# Nanobody substitutions against a PIN domain-containing protein

The target was a PIN domain-containing protein: MQQVLIDACGWVACIDAKLNIDQAMETLLGPCEWLLLPSVFDELNRLQEDRGRAKPLLLNMLEAKSTRVEDESRSHTDDALLSHAQEHGCAVLTVDTELKRRLYEANVQVIEVRQNNRLHLIDSL

The starting nanobody, numbered sequentially along its chain, was: EVQLVESGGGLVKPGGSLRLSCAASGFTFSDYQMAWFRQAPGKEREFVSAIESDGSTYYADSVKGRFTISRDNAKNSLYLQMNSLRAEDTAVYYCAARMDRGGRGFALRFFVWGQGTLVTVSS

Predicted starting complex, target first:
């Protein structure tokens, strides 16, 4: 089963694109498991506070559909995402340009939201 | 040279069957995850099915119970048996490969793709 690490900006991009995220991921990748780092969830909670209740990030759904994973060795979220993806063979959902570059160079499968409000697998830089 | 060549596409009526084949060369076939993707006109490419090096299989919900993926490592070949075909199955079908890294096999990008074989399901 494909494992996908969720980056905070990737989740926000999916919500803002009004994607049926579960269906879009399955269409793109087939059956997959969503992984959630504590630092990503903390960042999303801070973002939700800044957005207010009128612009929900649906964090209850994210939490319910995700498996929580620990980052025992990293202090920065981007480093933790890369390290976990390399160690465990996970894809990463993100729209962060620098993180995408780092992941691509490590041969990690990257999933992004593009301007057409759809998920894409990154095949080349 | 690494190569994947699909065959077996064609025109079939709704409810019919087709068997797609993918011949692989230039790499150790038995070490790789193999997958089928499809792309209908005007749509994004979508996942159809995958089979790991250990034989574990995965299917998109839209094809479960109708399609069967298989591999023959001795012949370096991947197959897709498609039954109960529907108009919405019309697409170009692509074979793809990526290195299988232990029990999690889906992390690496697909490094080789076939040229595709057209399946048309029409009255």
């Amino acid at each position: 089963m494909q494992q996908v690490l969720i980056d905070a900006c990737g989740w926000v991009a999916c919500i803002d694109a009004k994607l049926n995220i579960d269906q879009a991921m399955e269409t793109l990748l087939g059956p997959c498991e969503w992984l959630l780092l504590p630092s990503v969830f903390d960042e999303l909670n801070r973002l939700q506070e800044d957005r207010g209740r009128a612009k929900p990030l649906l964090l209850n759904m994210l939490e319910a559909k995700s498996t929580r994973v620990e980052d025992e060795s990293r202090s920065h979220t981007d480093d933790a995402l890369l390290s976990h993806a390399q160690e465990h063979g996970c894809a990463v959902l993100t729209v962060d340009t620098e993180l995408k570059r780092r992941l691509y160079e490590a041969n990690v499968q990257v999933i992004e939201v593009r301007q057409n409000n759809r998920l894409h697998l990154i095949d080349s830089l | 040279e690494v190569q994947l060549v699909e065959s077996g596409g064609g025109l079939v009526k709704p409810g019919g069957s087709l068997r797609l084949s993918c011949a692989a060369s230039g790499f150790t076939f038995s070490d790789y995850q193999m997958a089928w993707f499809r792309q209908a006109p005007g749509k994004e490419r979508e996942f159809v099915s995958a089979i790991e090096s250990d034989g574990s299989t995965y299917y998109a919900d839209s094809v479960k119970g109708r399609f069967t993926i298989s591999r023959d490592n001795a012949k370096n070949s991947l197959y897709l048996q498609m039954n109960s075909l529907r108009a919405e199955d019309t697409a170009v079908y692509y074979c793809a490969a990526r290195m299988d890294r232990g029990g999690r096999g889906f992390a690496l990008r697909f490094f080789v793709w076939g040229q595709g074989t057209l399946v048309t399901v029409s009255s």

Every structure and every effect on binding described here is a computational prediction, not a measurement.

## R98K

Binder R98, in CDR3, hydrogen-bonded to target Q2. The R98K variant's predicted affinity sank below that of the starting design, which remained the incumbent. The variant could not be placed reliably on the target, so the cause is uncertain, but keeping the positive charge was evidently not enough.

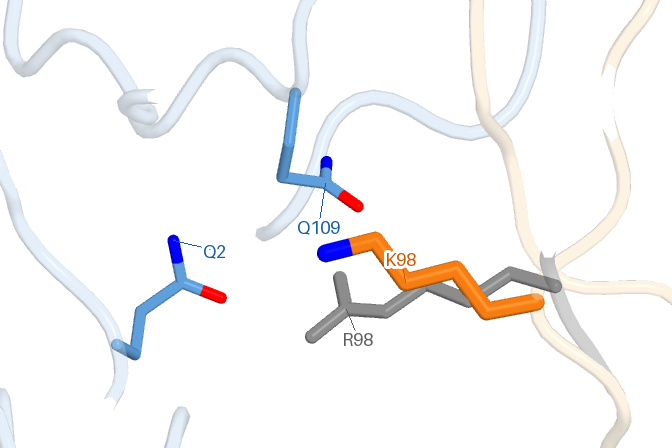
R98K overlaid on the earlier pose near target Q2 and Q109, with the old side chain gray, the new one orange and target residues blue. Each close-up shows one of several predicted models, with close polar atoms joined by dashes; the text follows the consensus of the predictions, so the two can differ.

## S56T + F111L

Neither S56 in CDR2 nor F111 in CDR3 had a steady partner on the target. The binder bearing S56T + F111L was predicted to stick about as well as the incumbent, and the pair was not kept. The new side chains also made no lasting contact, which probably explains the tie.

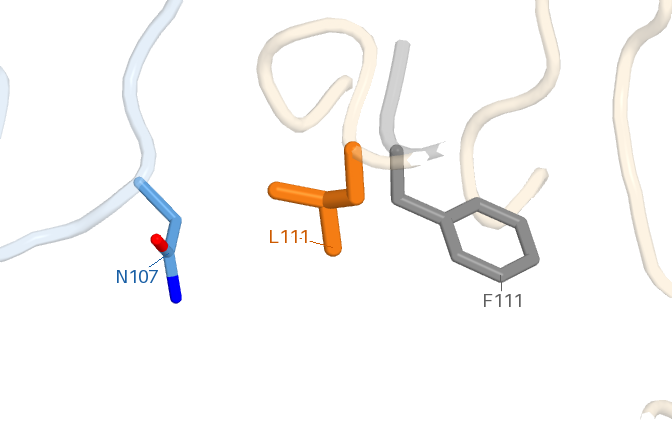
F111L beside target N107.

## F110L

Next came F110L, at a CDR3 phenylalanine that only grazed target Q109. This binder was predicted to bind more strongly and became the incumbent.

The pose shifted, and the leucine settled against target Q2 and L29. Framework F47 gained packing against target E26 and T27, while binder R98 lost its hydrogen bond to Q2 and picked up target M1. The smaller, branched side chain may have let the nanobody seat itself better than the flat ring had.

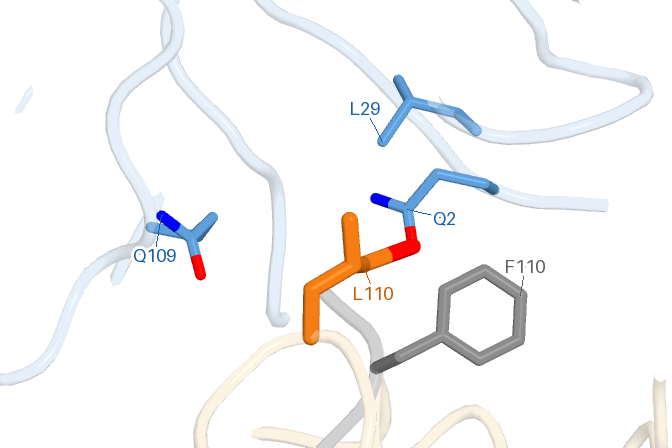
F110L with target Q2, L29 and Q109, the old binder overlaid on the new pose.

## G105Y

G105, in CDR3, made no consistent contact with the target. The G105Y substitution did not appreciably alter predicted affinity and was set aside. The tyrosine found no partner either, so its ring seemingly added no useful surface. Binder L110 lost contact with target L29, at no evident cost.

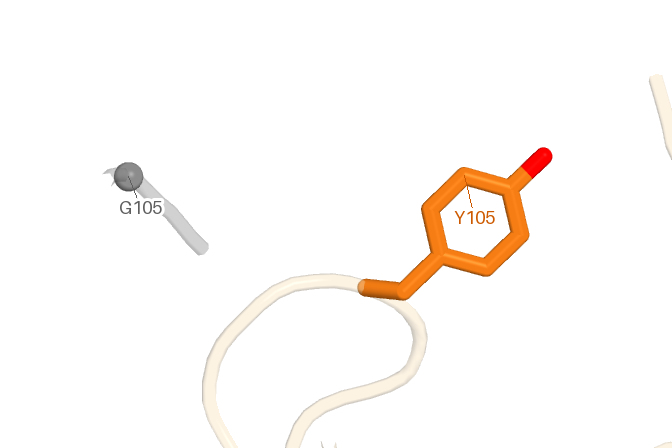
G105Y, the old binder overlaid on the new pose, with no target residue near enough to draw.

## R98F

In the incumbent, binder R98 lay against target M1 and Q2. Introducing R98F sharply decreased predicted affinity. No dependable pose emerged, though a rigid aromatic ring may simply be hard to accommodate beside the target's N-terminus.

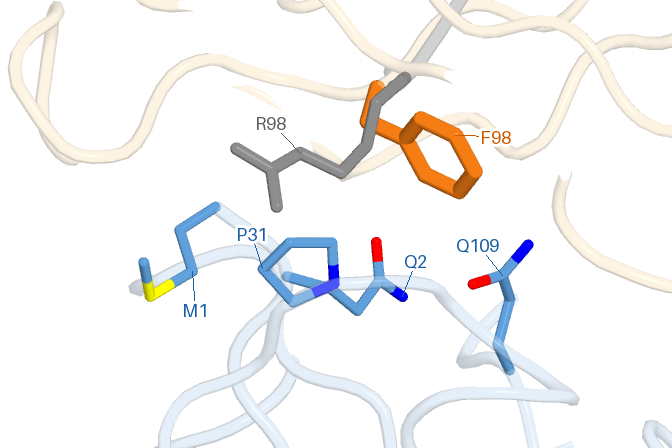
R98F with target M1, Q2, P31 and Q109.

## L108Q

L108, in CDR3, only brushed target N107. With L108Q swapped in, the nanobody was modelled as binding much like the incumbent, which stayed. The glutamine packed against target Y104 and N107, hydrogen-bonding to N107 and to the backbone of Y104. Those bonds perhaps only repaid the cost of taking an amide out of water.

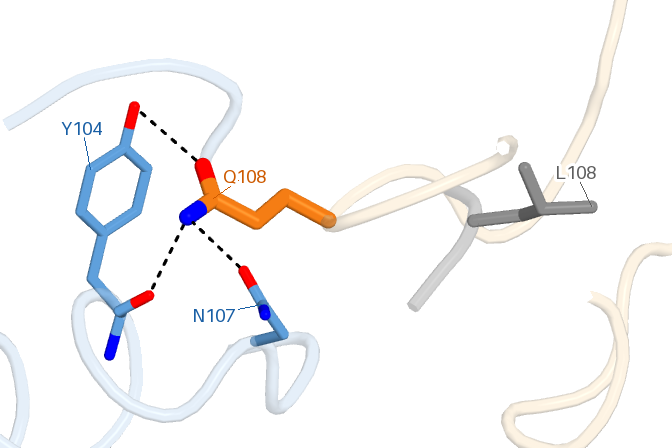
L108Q with target Y104 and N107, the old binder overlaid on the new pose.

## Y58V + R109K

Y58, in CDR2, rested on target P31, while binder R109 lightly touched target Q109. The Y58V + R109K variant's computed affinity fell far below the incumbent's, and its placement was unreliable. Aromatic rings stack well on proline, so losing the tyrosine is a plausible cause, but its effect could not be separated from that of R109K.

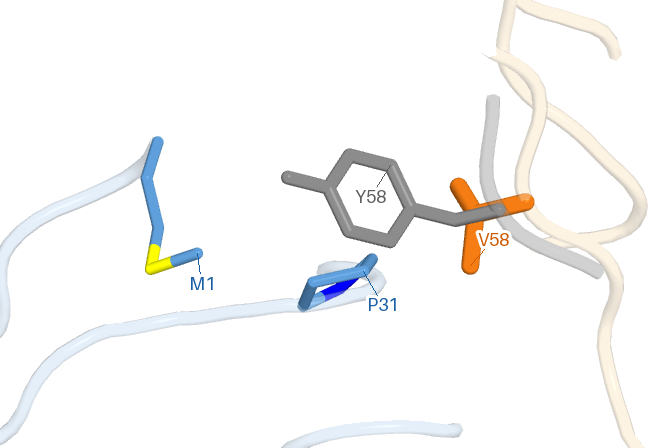
Y58V with target M1 and P31.

## L110K

Binder L110 sat against target Q2 and L29. The nanobody bearing L110K was expected to hold the target about as well as the incumbent, so leucine stayed.

In a shifted pose, the lysine lay along target Q109, and binder R98 regained its hydrogen bond to target Q2 while leaving M1. Since leucine had beaten phenylalanine and lysine matched leucine, a flexible aliphatic chain may matter more here than hydrophobicity alone.

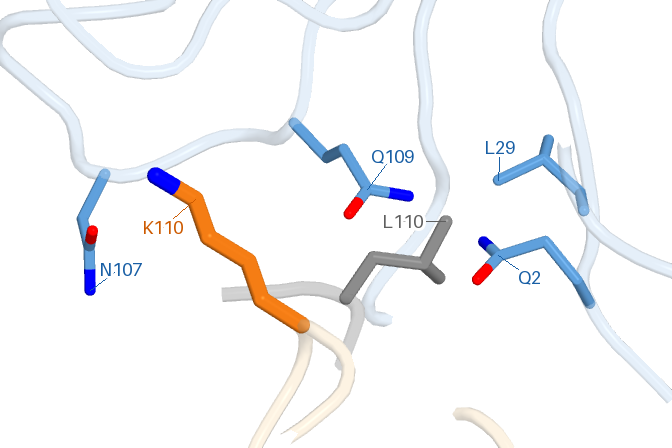
L110K with target Q2, L29, N107 and Q109.

## Y58K + R98P

The Y58K + R98P variant replaced the tyrosine on target P31 and the arginine on target M1 and Q2. It was predicted to bind about as strongly as the incumbent and was not carried forward.

K58 still reached P31, and P98 kept contact with Q2. Binder A50 gained packing with target P31 and binder F111 with target Q2, while L110 added a backbone hydrogen bond to target Q109. Lysine's methylenes may stand in for the ring, although a gain at one position could also have masked a loss at the other.

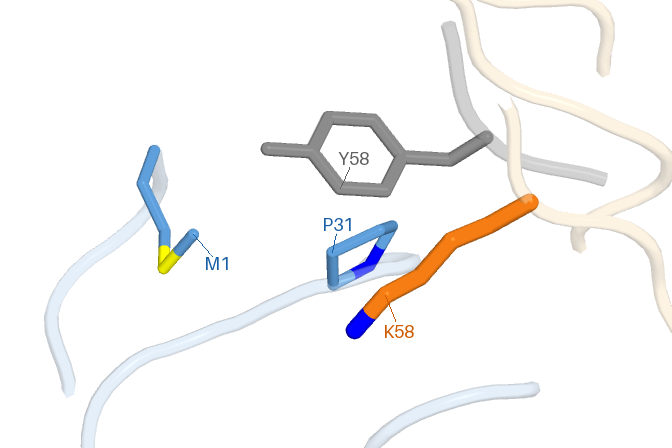
Y58K with target M1 and P31.

## Y58G

Y58G removed altogether the side chain that covered target P31. This substitution greatly decreased predicted affinity and left no trustworthy pose. Because it came alone, it tied the loss to position 58, probably through lost packing on the proline, a looser backbone, or both.

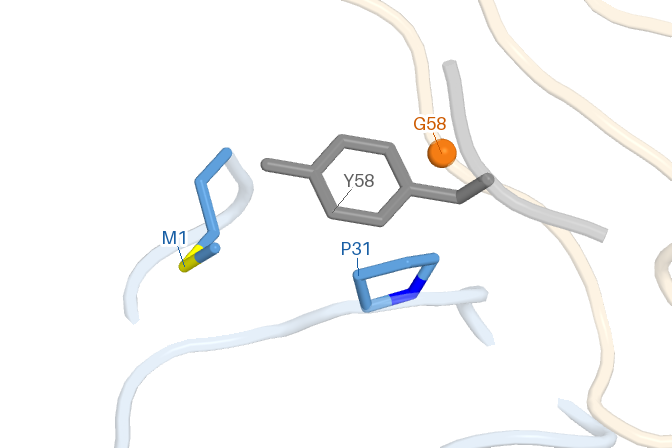
Y58G with target M1 and P31.

## E52V + F111L

E52, in CDR2, hydrogen-bonded to the backbone of target M1, and binder F111 by now leaned on target L29. Introducing E52V + F111L lowered the modelled affinity, and the incumbent stood.

The pose moved, leaving V52 just skimming M1 and L111 just skimming target L121. Binder F47, R98 and L110 lost their packing with target E26, M1 and Q2, respectively. Valine's side chain cannot hydrogen-bond, which makes it a suspect. However, F111L had been tolerated only when F111 had no steady contact, so either substitution could be responsible.

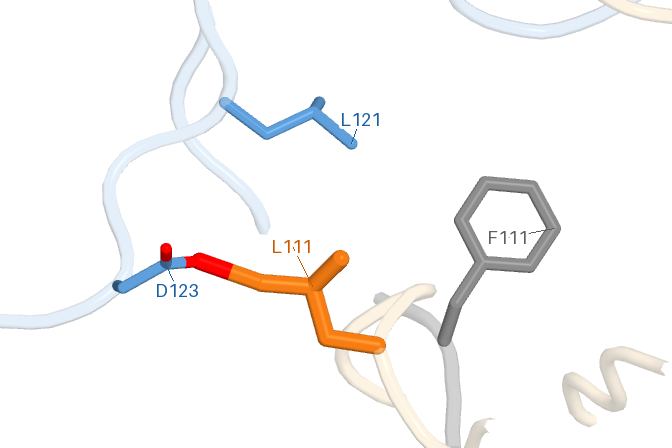
F111L with target L121 and D123, the old binder overlaid on the new pose.

## R98A + G103K

Binder R98 contacted target M1 and Q2, and G103, further along CDR3, shared a main-chain hydrogen bond with target Q86. With R98A + G103K swapped in, the nanobody ended up a stronger predicted binder and became the incumbent.

A98 scarcely reached Q2, and K103 had no steady partner. The new packing lay elsewhere: binder A50 met target P31, F111 met target Q2, and L110 gained target A91 while giving up L29. The first two contacts had also appeared in the variant carrying R98P, suggesting that a compact residue at 98 lets its neighbours close in. Neither substitution was tested alone, so the credit belongs to the pair.

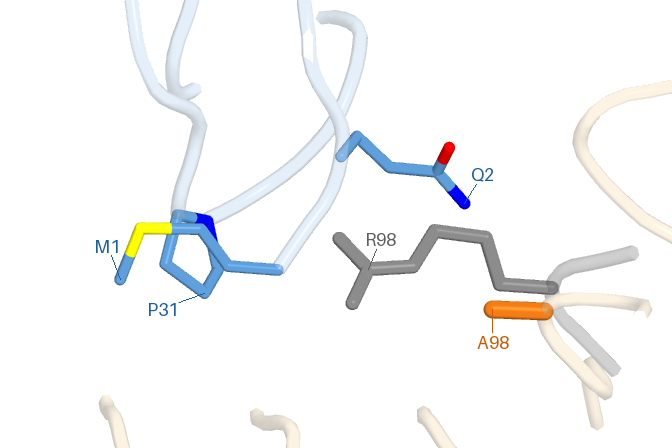
R98A with target M1, Q2 and P31.

## M99N

M99, in CDR3, had no stable contact with the target. The M99N variant's predicted affinity rose above the incumbent's, and it took over.

The asparagine itself only grazed target Q2, but binder L110 gained a backbone hydrogen bond to target Q109 and packing with L121. The benefit was therefore probably indirect, perhaps through a loop conformation that presented L110 better.

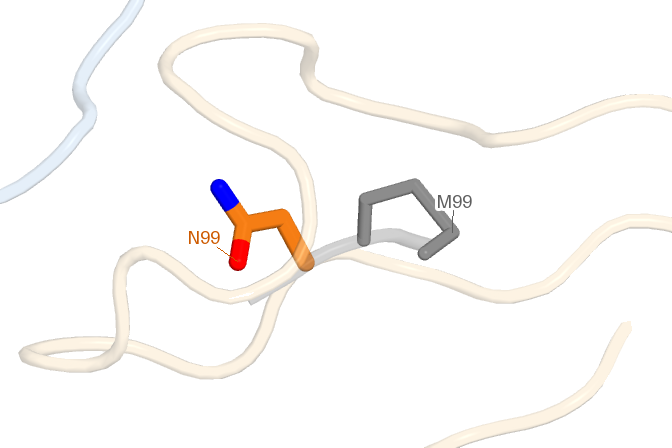
M99N, with no target residue near enough to draw.

## Y58P

Binder Y58 still lay on target P31. The nanobody bearing Y58P was predicted to stick far worse than the incumbent.

The new proline also touched P31, but the pose shifted. Binder F47 traded its packing with target E26 and T27 for L29, and L110 lost its backbone hydrogen bond to target Q2. Merely touching P31 was thus insufficient. Proline is short and lacks a backbone NH, so it may have distorted the strand or drawn the binder out of position.

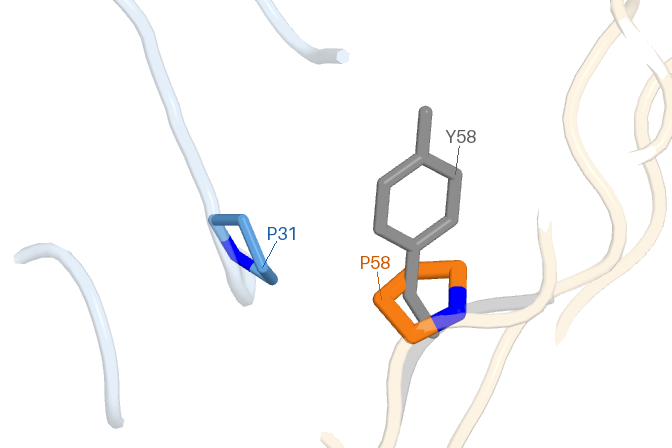
Y58P with target P31, the old binder overlaid on the new pose.

## R101Q

R101Q altered a CDR3 arginine that rested against target Q3. This binder was computed to bind about as strongly as the incumbent and was not adopted. Glutamine kept the same contact, which suggests that it did not depend on charge.

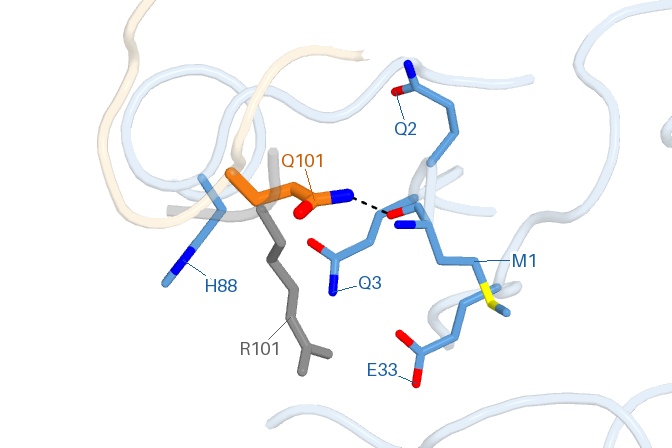
R101Q with target M1, Q2, Q3, E33 and H88.

## The resulting design and the target's preferences

The best design carried R98A + M99N + G103K + F110L and was predicted to bind far better than the start, with a confidently modelled interface.

Its sequence was: EVQLVESGGGLVKPGGSLRLSCAASGFTFSDYQMAWFRQAPGKEREFVSAIESDGSTYYADSVKGRFTISRDNAKNSLYLQMNSLRAEDTAVYYCAAANDRGKRGFALRLFVWGQGTLVTVSS

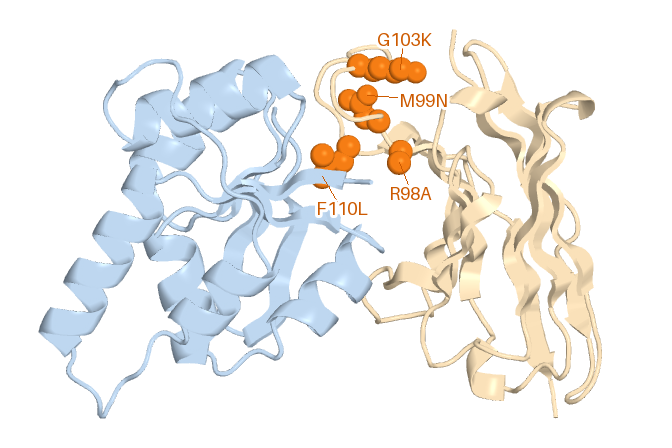
The whole final complex, with the target pale blue, the binder pale orange and side chains that differ from the start as orange spheres.

Two regions carried the modelled interface. In the first, framework F37 and F47, with CDR2 A50 and Y58, covered the target's helix end and loop from E26 to P31. In the second, CDR3 L110 nestled among target Q2, A91, Q109 and L121, making backbone hydrogen bonds to both glutamines, while F111 spanned target Q2 and L29. Around these, binder R109 formed a salt bridge with target D123, E44 hydrogen-bonded to target H120, and R104 to the backbone of target Q86.

The predictions favor leucine over phenylalanine at binder position 110, with lysine doing about as well as leucine, and asparagine over methionine at 99. They favor a small residue at 98, at least as alanine paired with K103. At 58 they favor a side chain long enough to lie across target P31, with tyrosine the best supported.

They argue against glycine or proline at 58, lysine or phenylalanine at 98, and the pairs Y58V + R109K and E52V + F111L. Extra bulk at 105 and extra hydrogen bonds at 108 brought no predicted gain. In these models, the target mainly rewarded a CDR3 that seated L110 well while preserving the packing around P31.